Student: Let's begin with the surface the binder covers. The target is a glycoside hydrolase family 97 N-terminal domain-containing protein from Flavobacterium anhuiense, possibly one domain of it, and the binder is a 91-residue minibinder. Here are the two starting sequences.
Target: MNIKFSICLLLVSFFKLNAQSVVKSPDGKLAVSVSVNKGIPQYSVTFNEKTFIEKSPLGLKTNAGDFSSGLALQANSIQNKIDESYQLRNIKKSSVHYTANEAVFSFTKEGRAALDVIFRVSNNNLAFKYKVYPQKETLSCVVQE
Starting binder: GFPIEIVGSEIFPVDEDGEIAFKPRILEVYYYNEETEEYEVPPVTHIYNLGGDKEEALASLLKFLEDDPELGITAEEILEDEEFIDAFFNN

Predicted starting complex, target first:
């Protein structure tokens, strides 16, 4: 049992590390790459392998902490598929079918959970949201810069 | 209106020759707390419209709101707010 454990861990780590820093659209043409440079989280975007958005910073500063520097990217990302339909009242198009690939990139600061960045990439749209893990107790968490 | 506001910024992507390819719209969506007069996290959402229809971009926002029900803002409330929808499609 324990001997096979070491082999499985090596295989999983090898493949997951290469796949987990990138999320692509369902058609594979739009790709978001996430990285950390000297503690600064960054992303870049290609369309058909051409740079669409050059490497740009991620993160934010809040009254509950600075989530823009001193970060380390966790090796494993959570990846999901989104497939939703919406009725859009009073809009030229009455419905939309939203299909996207989701990836959650988790960052630590000083060994503790600090920031998740949730990317959703469709064939023609990308969107992301932050989830912060407050470093200070506050009544609310507000953006400061 | 709702306590969500759109804040726009621009990033100029370049093509393989280093020329500006087009000017995409970056939408930053924040929850505004009227009691504190400050914008709150976690409703920070960045949406790039990359030449697709804006209905898909709106769907991505609605999905993020559905994922955070504690905000108390439903997809139906957003779709009924004609002022917000007009701002979303014209920003």
């Amino acid at each position: 049992m324990n001997i096979k454990f070491s082999i499985c861990l090596l295989l999983v780590s090898f493949f997951k590390l290469n796949a987990q820093s990138v999320v692509k659209s369902p058609d594979g043409k739009l790709a978001v790459s996430v990285s950390v440079n000297k503690g600064i989280p960054q992303y870049s975007v290609t369309f058909n392998e051409k740079t669409f958005i050059e490497k740009s910073p991620l993160g934010l500063k809040t009254n509950a902490g600075d989530f823009s520097s001193g970060l380390a990217l966790q090796a494993n990302s959570i990846q999901n598929k989104i497939d939703e339909s919406y009725q859009l009242r009073n809009i030229k198009k009455s419905s939309v079918h939203y299909t996207a690939n989701e990836a959650v990139f988790s960052f630590t600061k000083e060994g503790r959970a600090a920031l998740d960045v949730i990317f959703r990439v469709s064939n023609n749209n990308l969107a992301f949201k932050y989830k912060v893990y407050p470093q200070k107790e506050t009544l609310s968490c507000v953006v400061q810069e | 209106g709702f306590p969500i506001e759109i804040v726009g910024s621009e990033i100029f992507p370049v093509d393989e020759d280093g020329e500006i390819a087009f000017k995409p719209r970056i939408l930053e969506v924040y929850y505004y707390n009227e009691e504190t007069e400050e914008y709150e996290v976690p409703p920070v959402t960045h949406i790039y419209n990359l030449g697709g229809d804006k209905e898909e971009a709106l769907a991505s926002l609605l999905k993020f709101l559905e994922d955070d029900p504690e905000l108390g803002i439903t997809a139906e409330e957003i779709l009924e707010d004609e002022e917000f929808i007009d701002a979303f499609f014209n920003n």

Tutor: The binder covers the face of a target β-sheet and some neighbouring loops. Much of that face is greasy or aromatic: Phe52, Ile53, Tyr86, Tyr98, Leu126 and Phe128. Around it sit charged residues, mostly positive: Lys50, Arg89, Lys93, Arg120 and Lys129, with Glu84 as a negative exception. The starting binder meets this surface with strands 2 and 3 and helix 1. Every structure and every effect on binding we discuss is calculated; none has been observed in an experiment.

Student: The first candidate has two substitutions in binder strand 3, Glu40 to Leu and His46 to Phe. Glu40 just grazes target Ser140, Cys141 and Val142. His46 lies against target Phe128 and shares a backbone hydrogen bond with it. What happens?

Tutor: The pair is predicted to improve binding, so this candidate becomes the baseline. Leu40 has no steady target contact, while Phe46 settles against target Asn125 and Ala127 as the whole pose shifts. Perhaps a more hydrophobic ring suits this patch better than histidine, but the two changes came together and the credit can't be divided.

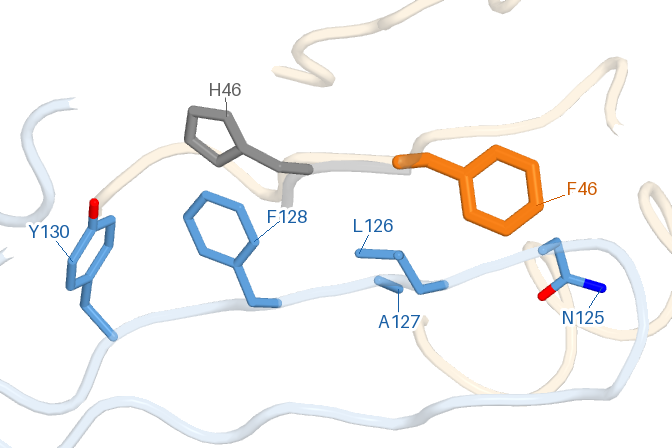
His46 to Phe, with the old side chain in gray, the new one in orange and target residues, including Asn125, Ala127 and Phe128, in blue. The close-ups each come from a single predicted structure, whose polar contacts are dashed; the text follows the consensus of the predictions, so the two can differ.

Student: Next, Glu10 to Asp in strand 1 and Glu66 to Asn in helix 1. Glu10 touches nothing on the target. Glu66 hydrogen-bonds to target Tyr86 and forms a salt bridge with target Arg89.

Tutor: Binding is predicted to stay about the same, and the baseline stands. Asp10 is still free of the target, and Asn66 merely brushes Tyr86, its salt bridge gone. Elsewhere, binder Asp53 gains a salt bridge with target Lys93, which may offset the loss.

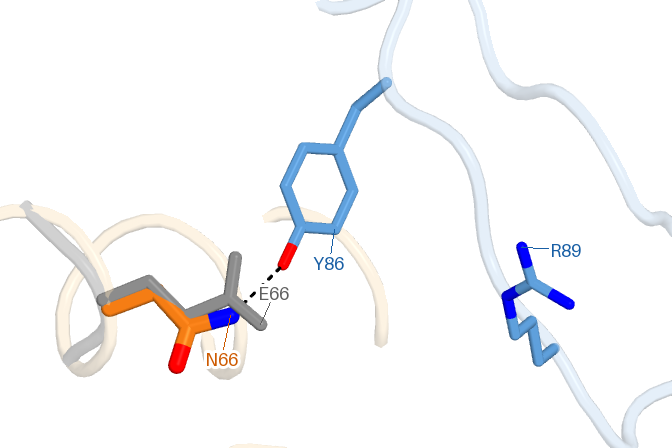
Glu66 to Asn, beside target Tyr86 and Arg89.

Student: Now a single substitution, Ile20 to Ala, in a binder loop. Ile20 has no steady target contact in the baseline.

Tutor: No real change in binding is predicted, so the baseline is kept. Ala20 doesn't reach the target either. A side chain that isn't touching the target probably has little contact to lose when it is trimmed.

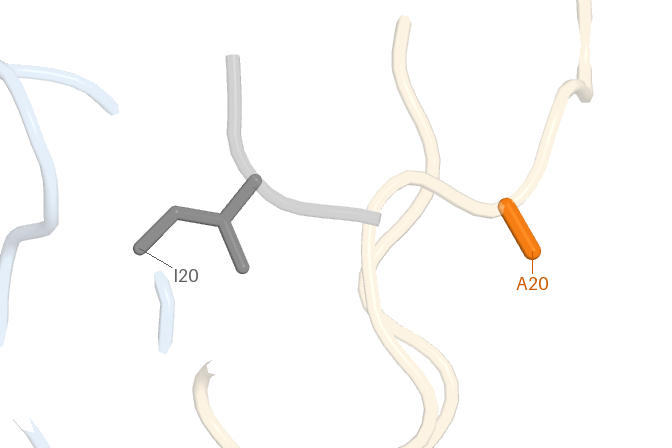
Ile20 to Ala, with the old binder laid onto the new pose and no target residue close enough to draw.

Student: The next candidate combines Glu19 to Asp, in a loop, with Phe64 to Asp, in helix 1. Glu19 is clear of the target. Phe64 lies against target Arg120, Ala127, Phe128 and Lys129.

Tutor: This one is predicted to impair binding severely, and the baseline stays. Asp64 does form salt bridges with Arg120 and Lys129, but its contacts with Ala127 and Phe128 disappear and the pose shifts. Those new charge pairs probably can't replace the greasy contact of a large ring. Glu19 changed too, though position 19 touches nothing before or after.

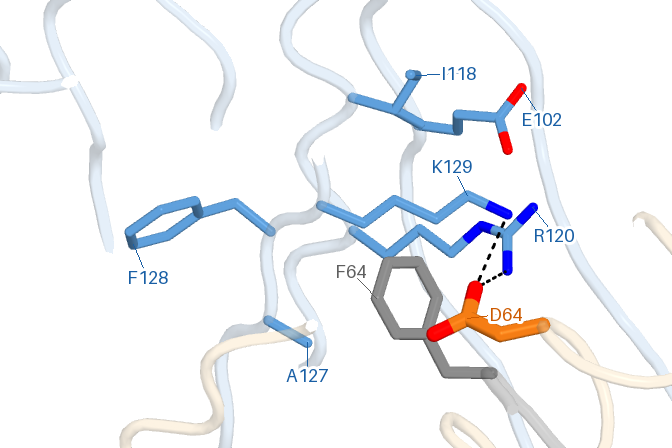
Phe64 to Asp, among target Arg120, Ala127, Phe128 and Lys129.

Student: What about Phe12 to Leu, alone, in strand 1? Phe12 isn't in steady contact with the target here.

Tutor: It is predicted to leave binding roughly where it was, so the baseline is unchanged. Leu12 makes no target contact either. Both side chains are hydrophobic, which may be all this position needs in the present pose.

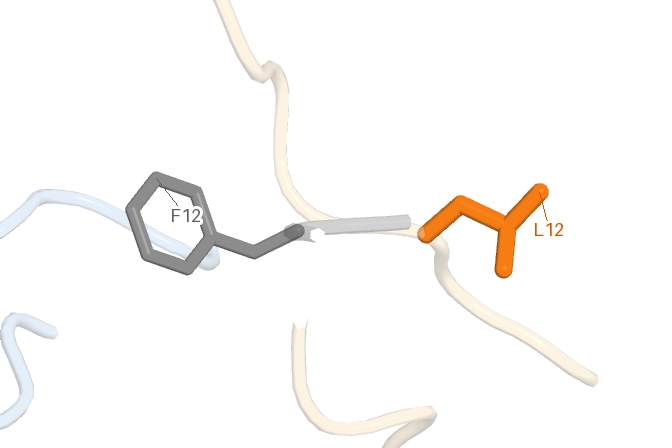
Phe12 to Leu, with the old binder laid onto the new pose and no target residue close enough to draw.

Student: Then Glu19 to Gln in the loop, together with Ile26 to Met in strand 2. Neither original residue has a steady target contact.

Tutor: Again, predicted binding hardly moves, and the baseline remains. Gln19 stays away from the target, and Met26 just reaches Tyr43. So faint a touch probably adds little.

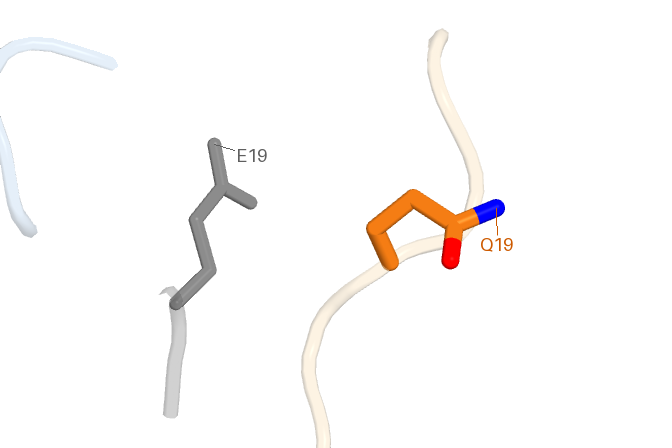
Glu19 to Gln, with the old binder laid onto the new pose and no target residue close enough to draw.

Student: The next pair is Glu35 to Gly, in a loop, and Pro42 to Gln, in strand 3. Glu35 touches nothing, while Pro42 rests against target Leu60 and Tyr130.

Tutor: Together they are predicted to improve binding, and this candidate is the new baseline. The Gln42 side chain hydrogen-bonds to the backbone of target Tyr130 and still rests against that residue, though it gives up Leu60. Gly35 grazes Pro134, and the pose shifts. Glutamine's polar side chain can make a hydrogen bond that proline's cannot, which may help, but Gly35 could share the credit.

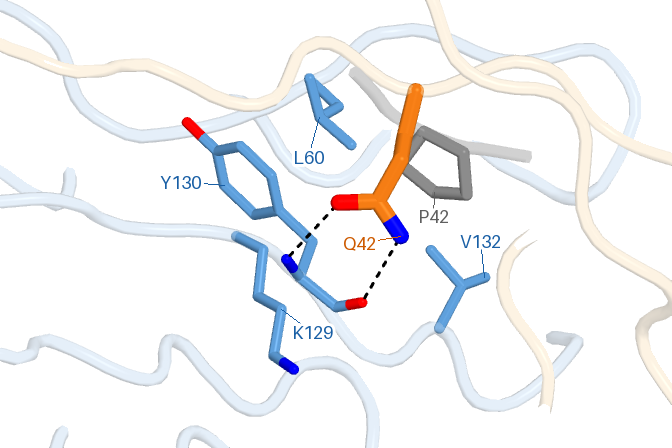
Pro42 to Gln, near target Leu60 and Tyr130.

Student: Now two strand 3 substitutions, Glu37 to Ile and Ile47 to Phe. Glu37 has no target contact. Ile47 rests against target Leu126 and pairs with it through a backbone hydrogen bond.

Tutor: Here the prediction is a large loss of binding, so the baseline holds. Ile37 is still off the target. Phe47 keeps both links to Leu126 and even adds Ile53, so its own contacts don't explain the result. The pose shifts, and perhaps the bulkier ring is hard to fit; the data can't separate that from the change at 37.

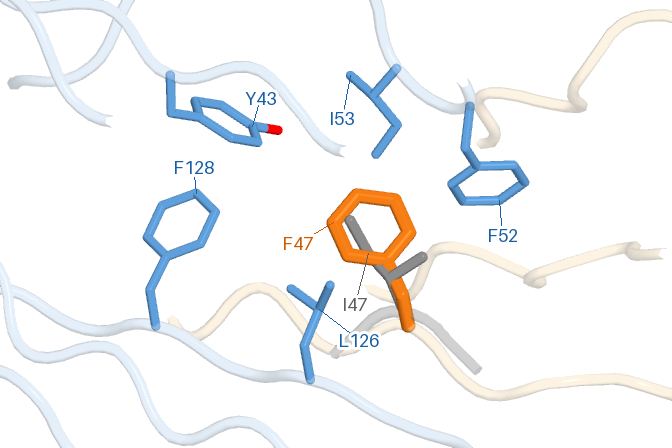
Ile47 to Phe, near target Phe52, Ile53 and Leu126.

Student: Next come Glu5 to Ile in strand 1 and Glu55 to Leu in helix 1. Glu5 is clear of the target. Glu55 lies against target Leu88 and hydrogen-bonds to target Ser94.

Tutor: The pair is predicted to impair binding, and the baseline is retained. Ile5 makes no contact. Leu55 touches Leu88 and Lys93 but has lost the hydrogen bond, which a leucine side chain cannot make. That may be part of the cost, although the pose also shifts and Glu5 changed at the same time.

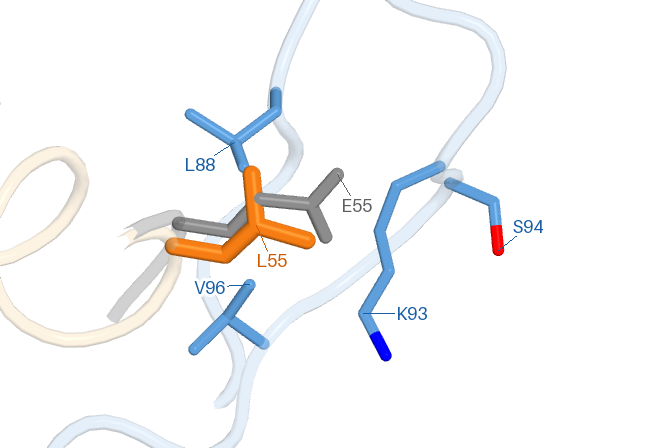
Glu55 to Leu, near target Leu88, Lys93 and Ser94.

Student: The following candidate has Thr36 to Val, in a loop, and Ala59 to Met, in helix 1. Thr36 sits against target Pro134, and Ala59 against target Tyr86, Leu88 and Val96.

Tutor: Binding is predicted to be about equal, so nothing is carried forward. Val36 loses its contact. Met59 keeps all three of its neighbours and adds Ile91, as a longer side chain can. Any gain may be cancelled by losses elsewhere, such as the hydrogen bond from binder Asn33 to the backbone of target Val132.

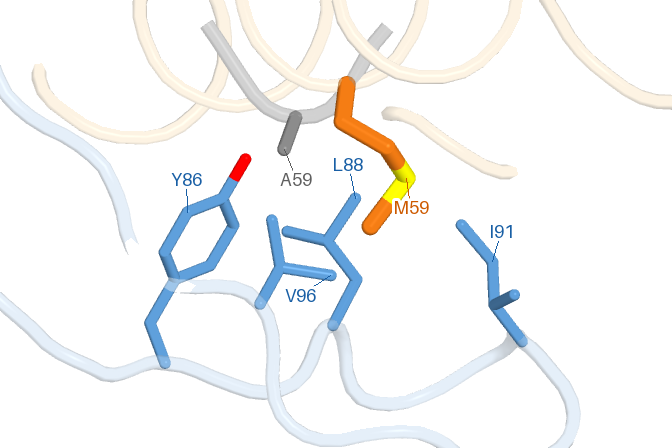
Ala59 to Met, among target Tyr86, Leu88, Ile91 and Val96.

Student: Pro24 to Lys, in strand 2, comes by itself. Pro24 has no steady contact with the target in the baseline.

Tutor: This substitution is predicted to improve binding, and it becomes part of a new baseline. Lys24 hydrogen-bonds to target Tyr43, which is a likely reason, since proline's side chain has no polar group to offer. The pose shifts as well, bringing binder Ile47 against target Phe52 and Ile53. With only one change made, the gain belongs to Lys24, directly or through that shift.

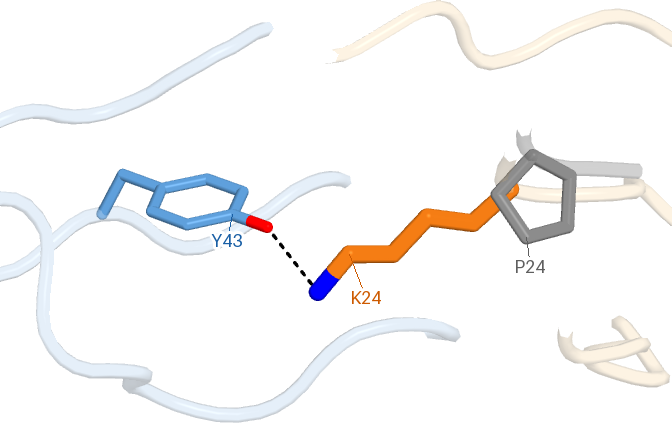
Pro24 to Lys, beside target Tyr43.

Student: Then Phe22 to Ile in strand 2, with Gln42 to Tyr in strand 3. Phe22 contacts target Leu30, Phe47 and Phe52. Gln42 touches target Lys129 and hydrogen-bonds to the backbone of Tyr130.

Tutor: Binding is predicted to be impaired, so the baseline survives. Ile22 keeps only Phe52, while Tyr42 retains both of Gln42's contacts. The smaller side chain at 22 is therefore the likelier weakness, but the candidate doesn't isolate it.

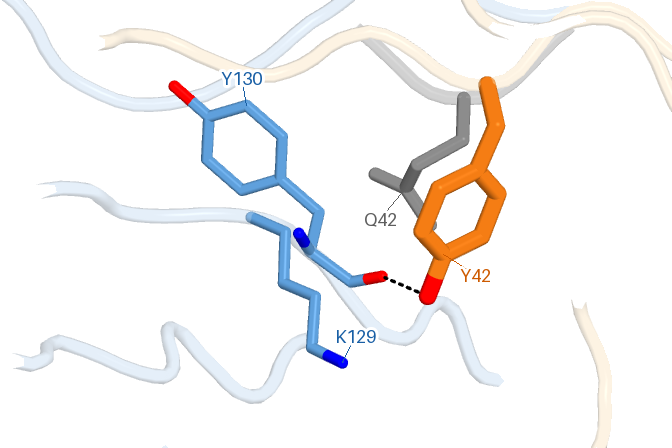
Gln42 to Tyr, beside target Lys129 and Tyr130.

Student: What does Ala57 to Leu do, on its own in helix 1? Ala57 only skims target Asn125.

Tutor: Very little: binding is predicted to stay about level, and the baseline is kept. Leu57 rests against both Asn124 and Asn125. Greasy leucine probably gains little from polar asparagines, so more contact need not mean a better design.

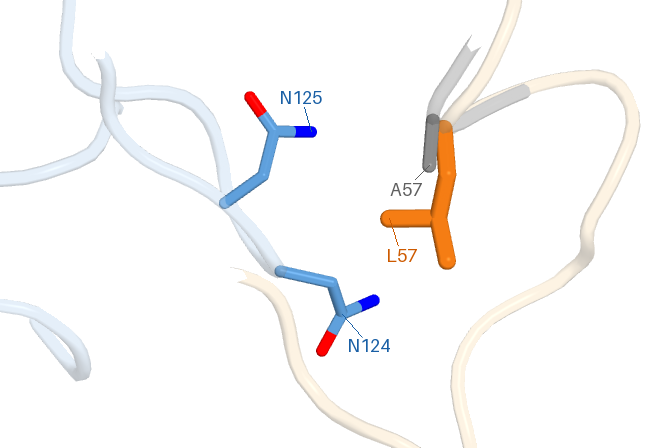
Ala57 to Leu, against target Asn124 and Asn125.

Student: Now Ile20 to Leu in the loop and Ile47 to Met in strand 3. In this baseline Ile20 touches target Phe47. Binder Ile47 lies against target Phe52, Ile53 and Leu126, with a backbone hydrogen bond to Leu126.

Tutor: The two are predicted to leave binding much as it was, and the baseline stays. Leu20 still meets Phe47. Met47 keeps Ile53, Leu126 and the backbone bond, exchanging Phe52 for Tyr43. These are swaps between similar hydrophobic side chains, which may be why they are tolerated. Curiously, Lys24 loses its hydrogen bond to Tyr43 here without a clear penalty, so that bond's importance is uncertain.

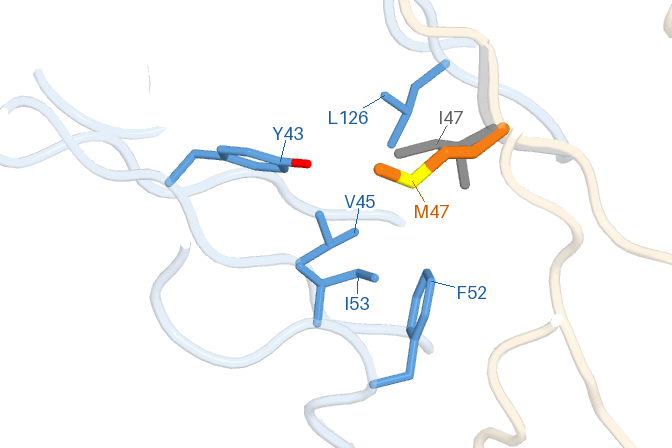
Ile47 to Met, near target Tyr43, Phe52, Ile53 and Leu126.

Student: The next candidate changes Glu55 to Lys in helix 1 and Asp68 to Asn in the loop after it. Glu55 touches target Lys92 and hydrogen-bonds to the backbone of Lys93. Asp68 forms a salt bridge with target Lys129.

Tutor: It is predicted to impair binding, and the baseline is unchanged. Lys55 moves to Leu88 and Val96, and Asn68 keeps a hydrogen bond to Lys129 but no salt bridge. Both substitutions remove negative charge near target lysines, a probable disadvantage, though their shares can't be told apart.

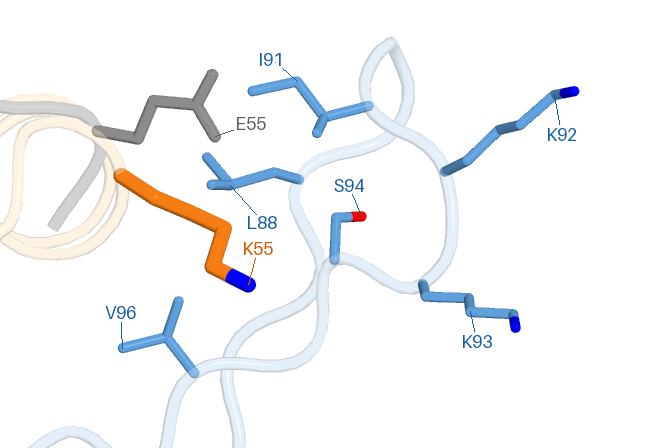
Glu55 to Lys, near target Leu88, Lys92, Lys93 and Val96.

Student: Next, Phe12 to Val in strand 1 and Phe46 to Tyr in strand 3. Phe12 now lies against target Phe52 and Ile53, and Phe46 against Asn125 and Ala127.

Tutor: Predicted binding is about the same, so the baseline continues. Val12 keeps Phe52 but not Ile53. Tyr46 keeps both neighbours and adds Leu126. Tyrosine preserves the aromatic ring, which probably explains why position 46 accepts it.

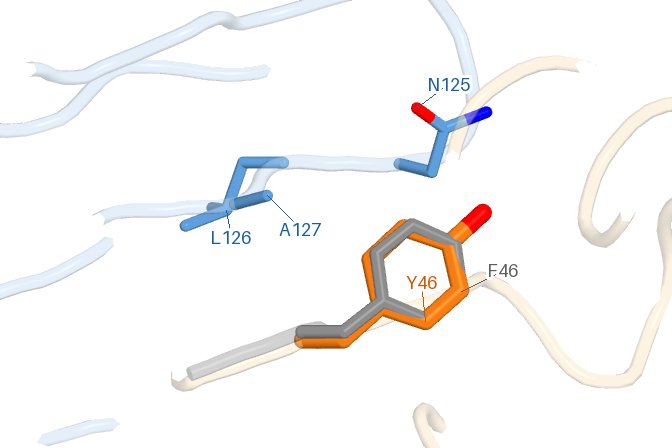
Phe46 to Tyr, among target Asn125, Leu126 and Ala127.

Student: Then Tyr48 to Glu in strand 3 and Lys63 to Arg in helix 1. Tyr48 touches target Asn125. Lys63 forms a salt bridge with target Glu84 and lies against Tyr86 and Tyr98.

Tutor: Once more, no clear change in binding is predicted, and the baseline stands. Glu48 barely meets Asn124 and Asn125. Arg63 keeps the salt bridge and both tyrosines, despite sitting near the like charge of Arg120. Keeping a positive charge opposite Glu84 is probably what matters at 63.

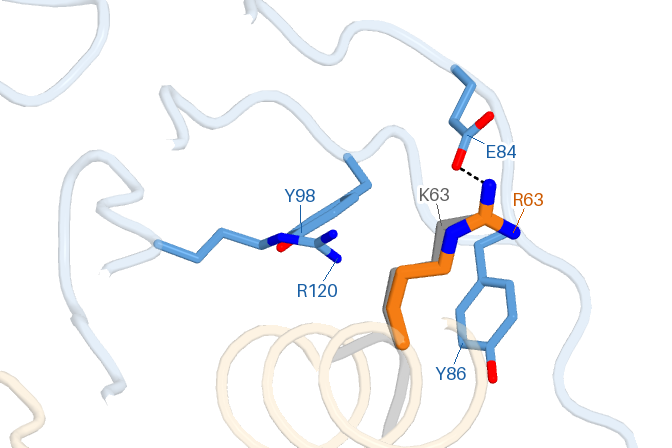
Lys63 to Arg, near target Glu84, Tyr86, Tyr98 and Arg120.

Student: And Val44 to Glu with Asn49 to Gln, both in strand 3? Val44 grazes target Phe128 and Lys129. Asn49 hydrogen-bonds to target Asn124, including a bond between the two backbones.

Tutor: That pair is predicted to impair binding, so the baseline is not replaced. Glu44 still makes only glancing contact. Gln49 loses its hydrogen bonds and just skims Asn124 and Asn125, while the pose shifts. The longer side chain may disturb a close fit at 49, but Glu44 could contribute.

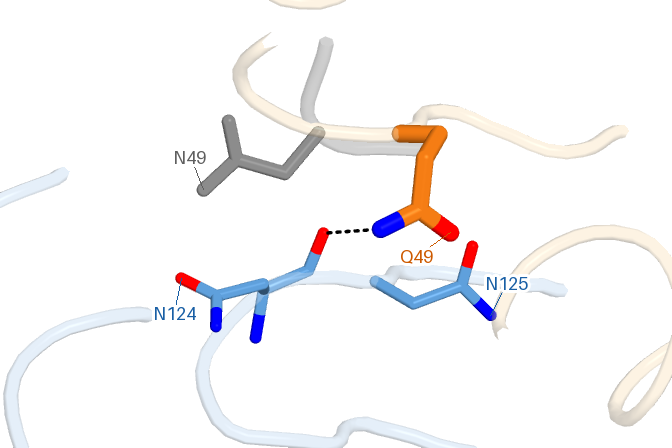
Asn49 to Gln, near target Asn124 and Asn125, with the old binder laid onto the new pose.

Student: Which design is best overall?

Tutor: It is the baseline set by Pro24 to Lys, which also carries Glu40 to Leu, His46 to Phe, Glu35 to Gly and Pro42 to Gln. It is predicted to bind far better than the starting design.
Final binder: GFPIEIVGSEIFPVDEDGEIAFKKRILEVYYYNEGTEEYLVQPVTFIYNLGGDKEEALASLLKFLEDDPELGITAEEILEDEEFIDAFFNN

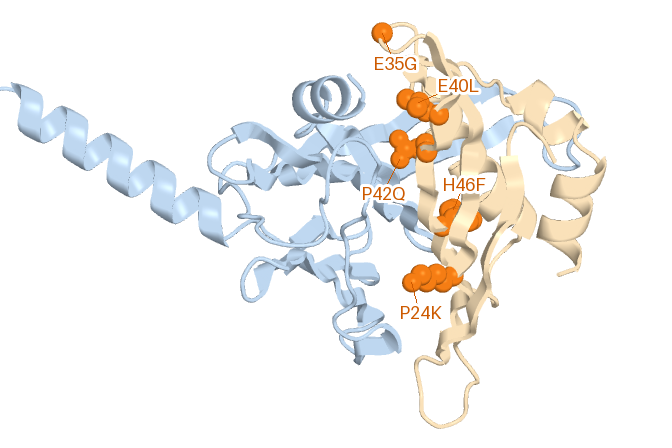
The whole final complex, with the target in pale blue, the binder in pale orange and the side chains that differ from the start as orange spheres.

Student: So what does this target want from a binder?

Tutor: The predictions favor a hydrophobic core with polar and charged partners around it. In helix 1, position 64 wants a large aromatic side chain against Ala127 and Phe128; aspartate there goes with the heaviest losses. Position 46 accepts phenylalanine or tyrosine, and 22 seems to prefer phenylalanine to isoleucine, though that test was shared. Position 47 suits isoleucine or methionine, while phenylalanine is a risk.

Around that core, charge and polarity should match the target. Glutamate at 55 looks better than leucine or lysine, and aspartate at 68 probably helps by facing Lys129, but each of those tests included a second change. A positive side chain at 63 suits Glu84. Lysine at 24 has the clearest support, as it was tried alone, even if its bond to Tyr43 comes and goes. Glutamine at 42 looks useful and asparagine at 49 worth keeping, both with the doubt that paired changes bring.

Positions 12, 20 and 57 tolerate changes among hydrophobic side chains, so they offer little leverage. Above all, avoid trading the greasy contact at 64 for charge, removing negative charge near the lysines, or assuming that an extra contact means stronger predicted binding.